Mutations in a nanobody modelled against a Paenibacillus DUF2283 protein

The target was a DUF2283 domain-containing protein from Paenibacillus, possibly a single domain of it. The site lay mainly on beta strands, with an adjoining loop and one helical residue. All structures and effects were computed, by comparing modelled interfaces, and none was measured.

Target sequence: MIKYTYDRRILSIQETAAGRDVEFQIEFHEDNGLEAGLLDIQRQFDNNEVITDVMFYSYPHRKHLVVVRQDFYIDFVLALMKQRLLLSVQWE

Starting nanobody: QVQLVESGGGLVQAGGTLKLSCAASGSGITMLSAAWYRQAPGKQRELVASINVRGDTNYADSVKGRFTISKDNAENTLYLRMNSLKPEDTAVYYCKALIITPDDFDDYWGQGTQVTVSS

Predicted structure:
Amino acid sequence: MIKYTYDRRILSIQETAAGRDVEFQIEFHEDNGLEAGLLDIQRQFDNNEVITDVMFYSYPHRKHLVVVRQDFYIDFVLALMKQRLLLSVQWE
Amino acid sequence: QVQLVESGGGLVQAGGTLKLSCAASGSGITMLSAAWYRQAPGKQRELVASINVRGDTNYADSVKGRFTISKDNAENTLYLRMNSLKPEDTAVYYCKALIITPDDFDDYWGQGTQVTVSS
Repeated sequence: MIKYTYDRRILSIQETAAGRDVEFQIEFHEDNGLEAGLLDIQRQFDNNEVITDVMFYSYPHRKHLVVVRQDFYIDFVLALMKQRLLLSVQWE
Repeated sequence: QVQLVESGGGLVQAGGTLKLSCAASGSGITMLSAAWYRQAPGKQRELVASINVRGDTNYADSVKGRFTISKDNAENTLYLRMNSLKPEDTAVYYCKALIITPDDFDDYWGQGTQVTVSS
């Protein structure tokens, strides 16, 4: 099982299991440029043949919903880490 | 403003059938994923059934084969058909839905509907 940490003052992340999907609700608390990292992740997934396996919905006030098929869960978490949106990622 | 309203609960004898409904109201909304939870007195709320954005369903082991979740996207209504009801199914049943609008998304909960199964 993979665990990650992030700075709760900068962003919030909530996961909800939904069958074979994980629903990530991500909100950035400041306009500090970090949203660009999530948009870059979206572009990378949208350019690959796995576009329906990871679905992005972006909303006003820096809110984002990302629906990730479980087969791509680790890929998405590692993408967050590569964009410096997470502080640590580790096996448990 | 988005609201979820459950209906269809009531008193039924063991072996009976009920169909719960959860209607989402609001302008320009879509119910992306949804679930039924239940809570018996003195117990923690537990997942009963879910349906995700892709239409995949999932059931608690205690209800598999007896309960069926479905969603009517045109009416933004979630259903739970409950067959072969047992006294241990007695609980308040809550719907939960991840709902999107043009401007926002959130999880919404209904107020709950009582199901009582007598032996």

Residues were numbered sequentially along each chain, without an antibody numbering scheme. At the start, the binder's CDR1 met target E23 and Y57, its CDR2 lay near A18 and D21, and its CDR3 covered Q25, Y59 and K63 to L65. Each mutant was made from, and compared with, the best design so far, called the working design.

Changing S to A at position 50, in CDR2, compromised predicted affinity. Serine had only grazed target G19, and alanine made no lasting contact. Binder L32 also left target Y57, suggesting an indirect effect of removing the hydroxyl.

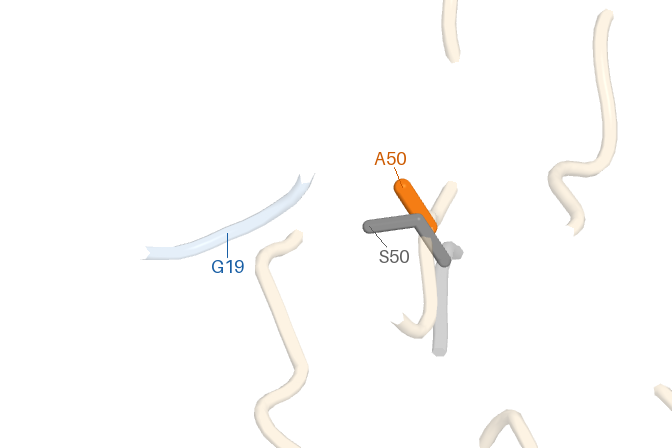
S to A at position 50 near target G19, with the old side chain gray, the new one orange and target residues blue. Here and below, any dashes link polar atoms that lie close in one sampled model; the discussion ignores those that don't recur across predictions.

For D to E at position 56, in CDR2, modelled binding improved. Aspartate had just brushed target R20, whereas glutamate formed a salt bridge with target R69, probably because its extra methylene supplied the reach. Binder V53 and R54 gained packing, while L32 and L98 lost some. E56 was carried into the working design.

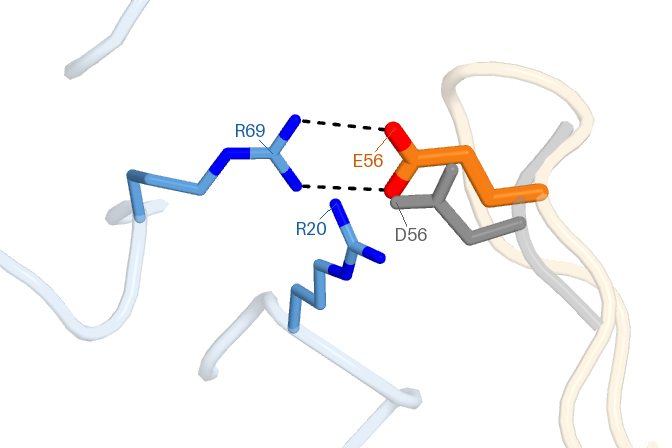
D to E at position 56, with target R20 and R69.

The mutant combining R to T at position 54 (CDR2) and D to N at position 104 (CDR3) was predicted to bind far less strongly than the working design. R54 had formed a salt bridge with target D21, and D104 another with target K63. Neither neutral replacement could do so, but the mutant could not be placed reliably, and the two effects were inseparable.

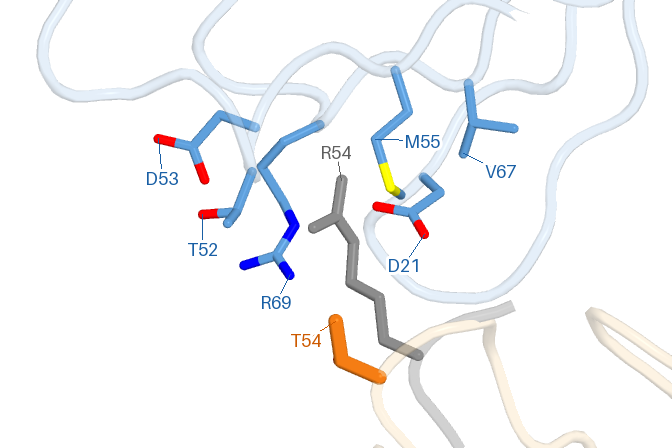
R to T at position 54, with target D21, T52 and R69.

With R to Y at position 54, expected affinity fell. Tyrosine kept arginine's packing on target D21 and R69 and its hydrogen bond to the T52 backbone, and also reached M55. Losing the D21 salt bridge apparently outweighed both this gain and relief from the like charge of R69.

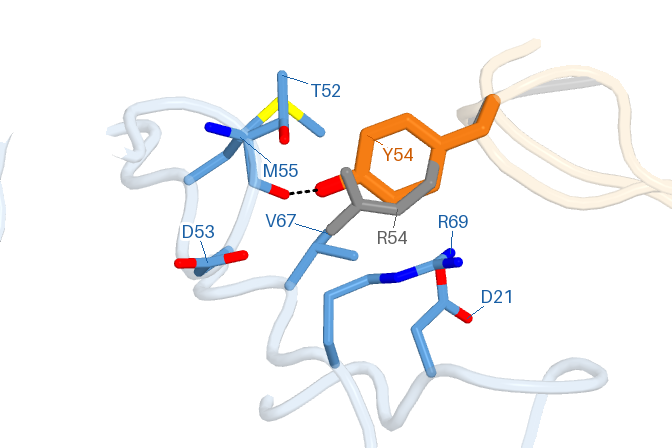
R to Y at position 54, with target D21, T52, M55 and R69.

Modelled binding worsened sharply for F to N at position 105, in CDR3. Phenylalanine had rested against target Q25, Y59, K63, H64 and L65, with a backbone hydrogen bond to K63. The mutant had no dependable pose, plausibly because a small polar amide could not fill the ring's place.

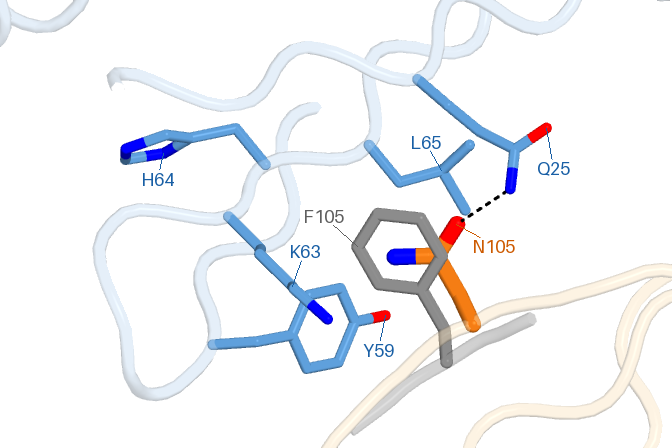
F to N at position 105, with target Q25, Y59, K63, H64 and L65.

The mutant with D to V at position 103, in CDR3, was predicted to bind about as strongly as the working design, and was not kept. Both side chains only skimmed target Y59 and P60, so charge seemed to matter little at this edge.

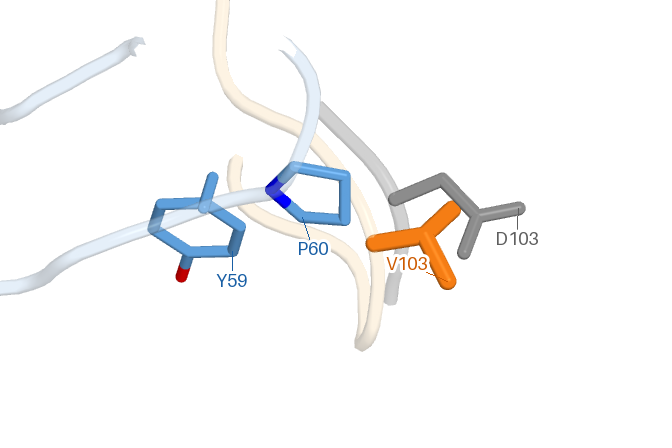
D to V at position 103, with target Y59 and P60.

Pairing S to N at position 33 (CDR1) with D to P at position 104 greatly compromised predicted affinity. S33 had hydrogen-bonded to target E23, and D104 had paired with target K63. Asparagine might have crowded the first contact, and proline removed the charge and restricted the backbone, but the uncertain pose left the cause open.

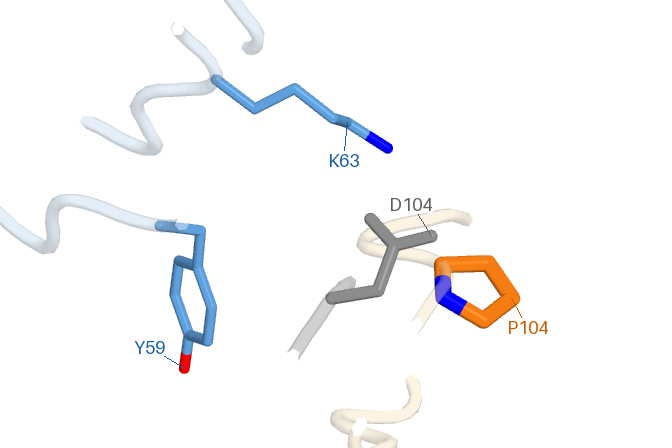
D to P at position 104, laid onto the earlier design's pose, with target Y59 and K63.

For S to E at position 33 with F to Q at position 105, modelled binding was much worse, and no pose was convincing. Glutamate would have brought a like charge toward target E23, while glutamine lacked the ring that had lain against target Y59 and L65. Either could have been responsible.

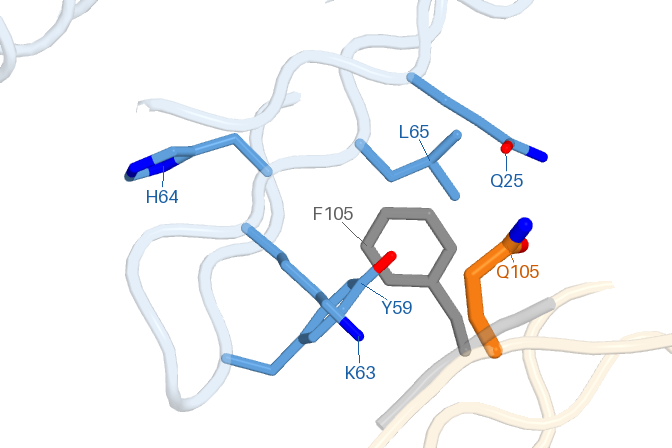
F to Q at position 105, with target Q25, Y59, K63 and L65.

The mutant with E to I at position 56 was expected to bind far less strongly, and its placement was uncertain. Isoleucine could not keep the salt bridge to target R69. The original aspartate had also lacked that bridge, so a branched hydrophobe may additionally have suited these charged surroundings poorly.

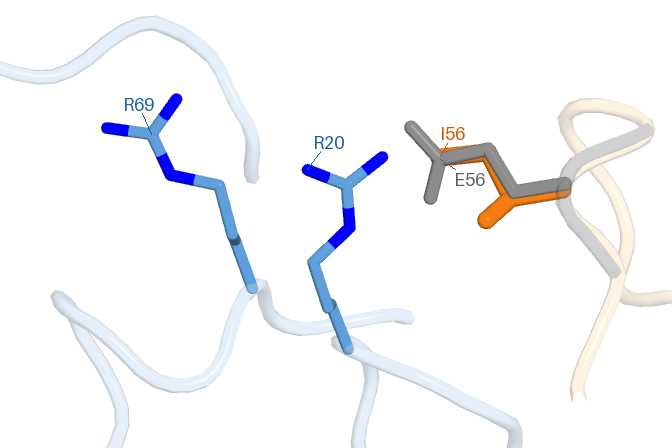
E to I at position 56, with target R20 and R69.

Predicted affinity dropped steeply with N to Y at position 52 (CDR2) and L to Y at position 98 (CDR3). N52 had hydrogen-bonded to target D21 and the A18 backbone, whereas tyrosine merely packed on A18 and G19. Residue 98 moved from target L65 to Q25. The binder shifted, perhaps to accommodate the rings, and its D104 lost the salt bridge to target K63.

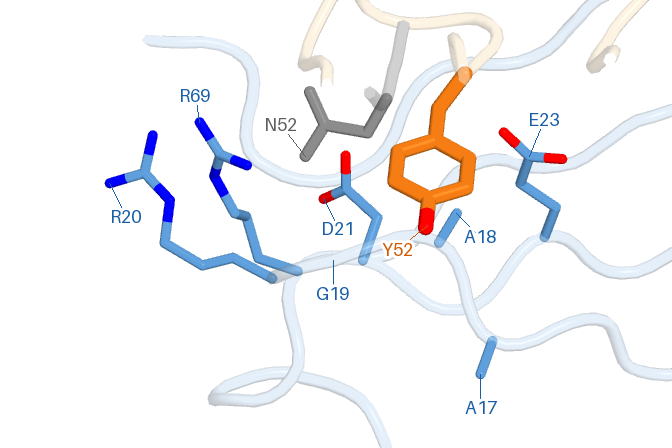
N to Y at position 52, with target A18, G19 and D21.

On its own, N to L at position 52 worsened modelled binding greatly. Leucine touched target T16, A17, A18, D21 and E23, but could make neither of asparagine's hydrogen bonds. The pose shifted and binder R54 lost its packing on target D21 and R69, suggesting that the amide had helped position CDR2.

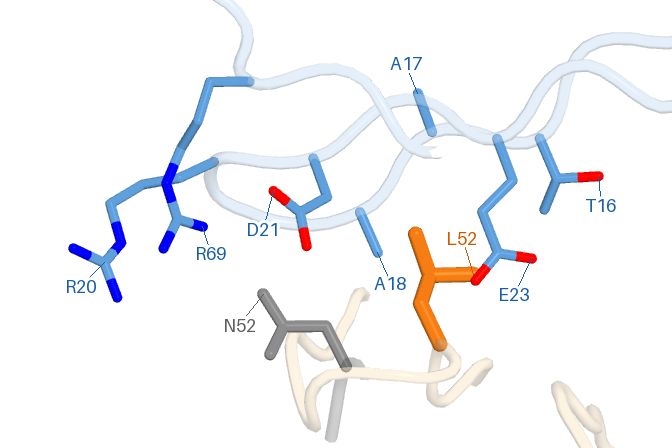
N to L at position 52, with target T16, A17, A18, D21 and E23.

The CDR3 mutant with D to E at position 104 and D to V at position 106 was predicted to bind far less strongly. E104 kept the salt bridge to target K63 but not the packing, and V106 lost a marginal touch on target Q25. Binder I100 left target Y59, and binder D107 lost its hydrogen bond to target Q14. The loop may have been disturbed by either mutation.

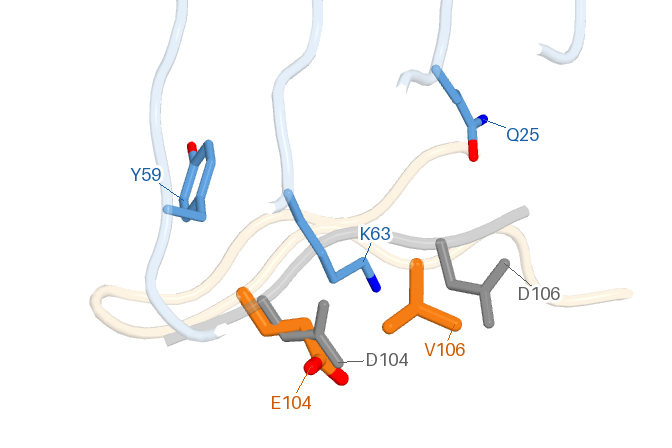
D to E at position 104 and D to V at position 106, with target Q25, Y59 and K63.

Expected affinity was severely compromised by R to N at position 54 with E to N at position 56. No reliable pose emerged. The short, neutral amides removed the charges that had paired with target D21 and R69, a likely explanation, although their separate shares were unknown.

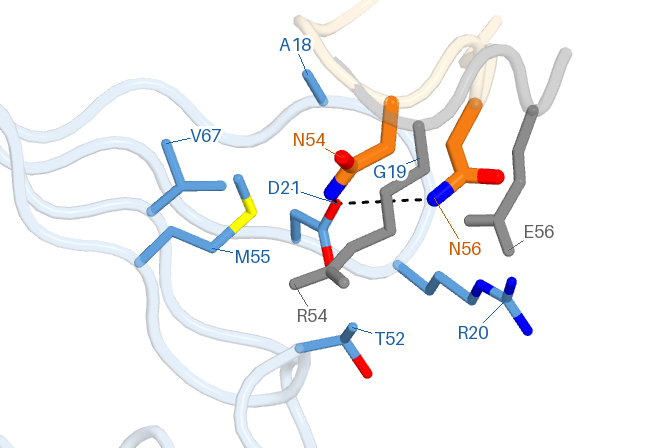
R to N at position 54 and E to N at position 56, with target R20, D21 and T52.

For L to K at position 98, modelled binding worsened. Lysine retained leucine's contact with target L65 and added a salt bridge to E23, but binder V53, N58 and D107 lost contacts with target V67, G19 and Q14, respectively. The new pair may not have repaid those losses and the cost of partly burying a charge.

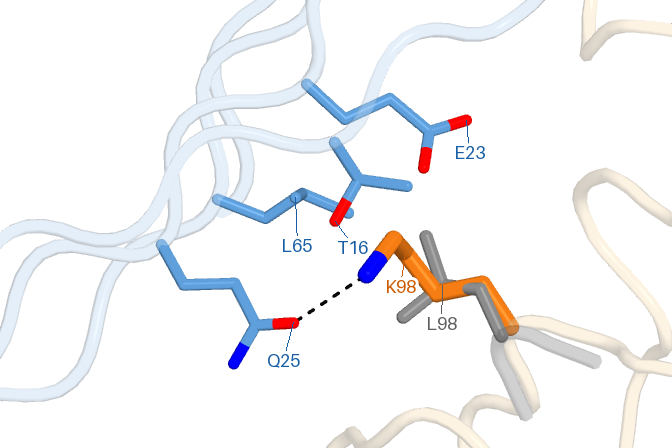
L to K at position 98, with target E23 and L65.

The mutant with R to S at position 54 was predicted to bind far less strongly. Serine scarcely reached target D21, giving up the salt bridge, the packing and the hydrogen bond to target T52. Tyrosine had kept the latter two and cost less, suggesting that length mattered as well as charge.

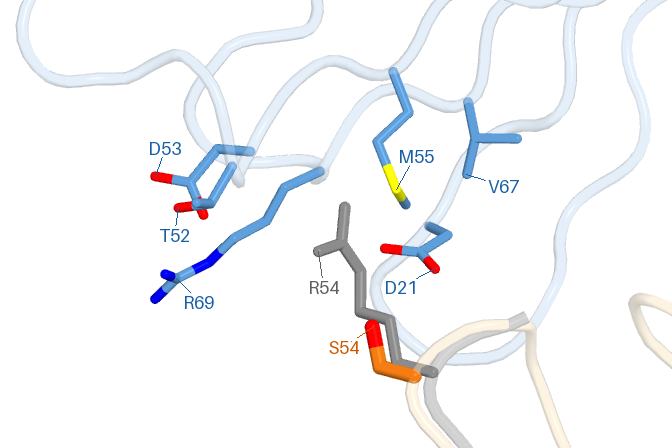
R to S at position 54, with target D21, T52 and R69.

Changing V to L at position 53, in CDR2, left predicted affinity essentially unaltered. Leucine kept valine's contact with target V67 and reached M55, while binder N58 left target G19. This hydrophobic patch seemed to accept a larger residue without clear benefit, and valine was retained.

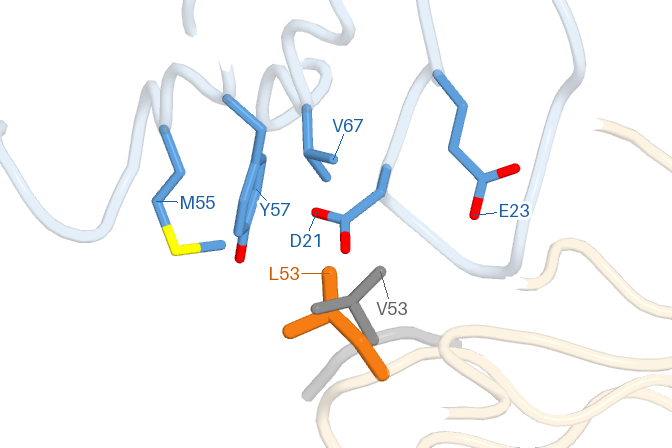
V to L at position 53, with target M55 and V67.

Modelled binding worsened sharply for F to A at position 105. Alanine still touched target Y59 and L65 but lost Q25, K63 and H64, including the backbone hydrogen bond, and binder D107 lost its bond to target Q25. Together with the asparagine result, this implied a need for a large nonpolar side chain.

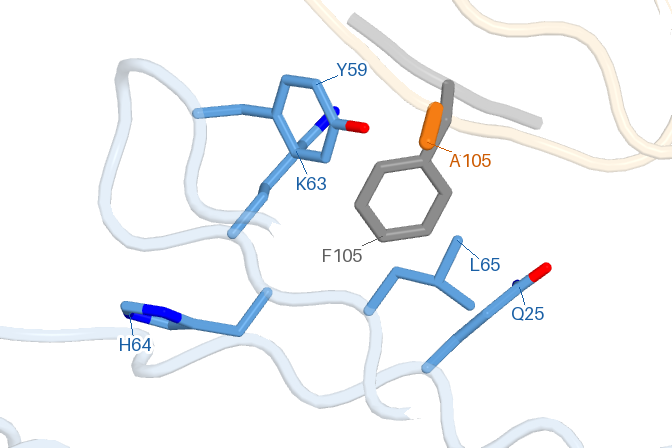
F to A at position 105, with target Q25, Y59, K63, H64 and L65.

The mutant with L to F at position 98 was expected to bind far less strongly. Leucine had packed against target L65, and a rigid ring may not have fitted there, but without a trustworthy pose the contacts offered no explanation.

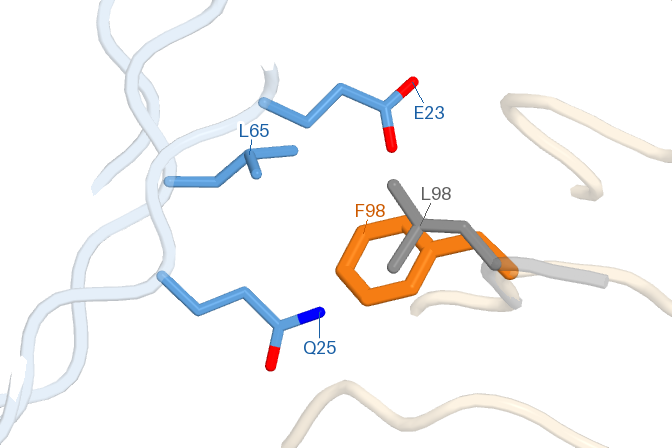
L to F at position 98, with target E23, Q25 and L65.

Combining L to F at position 32 (CDR1) with V to M at position 53 improved predicted affinity. L32 had only grazed target L65, whereas phenylalanine packed against E23, Y57, L65 and V67. M53 kept target V67 and added M55, and binder E56 and N58 gained hydrogen bonds to the backbone of target R20 and G19. Fuller coverage of the hydrophobic surface probably helped, although neither mutation was tested alone. Both were kept.

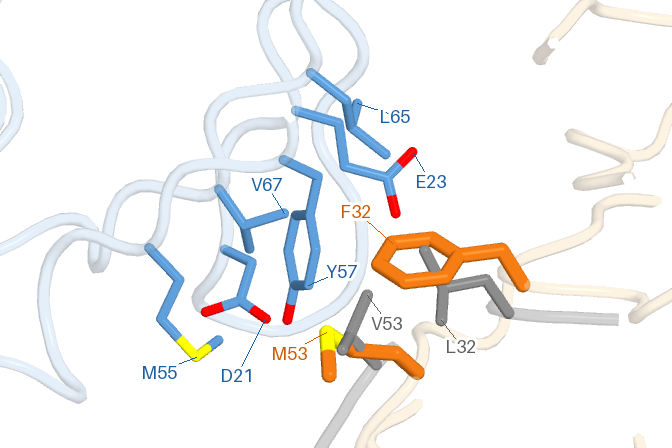
L to F at position 32 and V to M at position 53, with target E23, M55, Y57, L65 and V67.

This was the best design overall. Carrying F32, M53 and E56, it had a confidently modelled interface and was predicted to bind far better than the starting nanobody.

Final nanobody: QVQLVESGGGLVQAGGTLKLSCAASGSGITMFSAAWYRQAPGKQRELVASINMRGETNYADSVKGRFTISKDNAENTLYLRMNSLKPEDTAVYYCKALIITPDDFDDYWGQGTQVTVSS

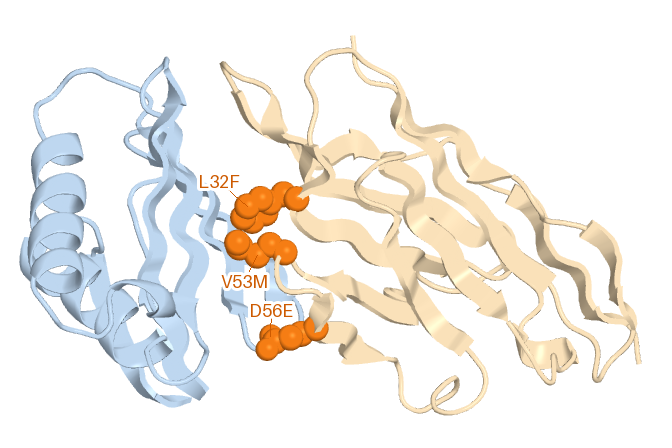
The final complex, with the target pale blue, the binder pale orange and side chains that differ from the start as orange spheres.

The predictions favored a binder that covered the target's hydrophobic strand residues and matched the charges around them. That meant a large ring at binder position 105 against target Y59 and L65, leucine at 98, and, as a pair, F32 and M53 over target M55, Y57, L65 and V67. In CDR2 they favored a hydrogen-bonding amide at 52, a long cation at 54 for target D21, and a long acid at 56 for target R69. Binder S33 and D104, facing target E23 and K63, seemed worth keeping, though they were changed only alongside other residues. Position 103 tolerated valine. The predictions disfavored shrinking 54 or 105, hydrophobes at 52 or 56, alanine at 50, and a ring or lysine at 98.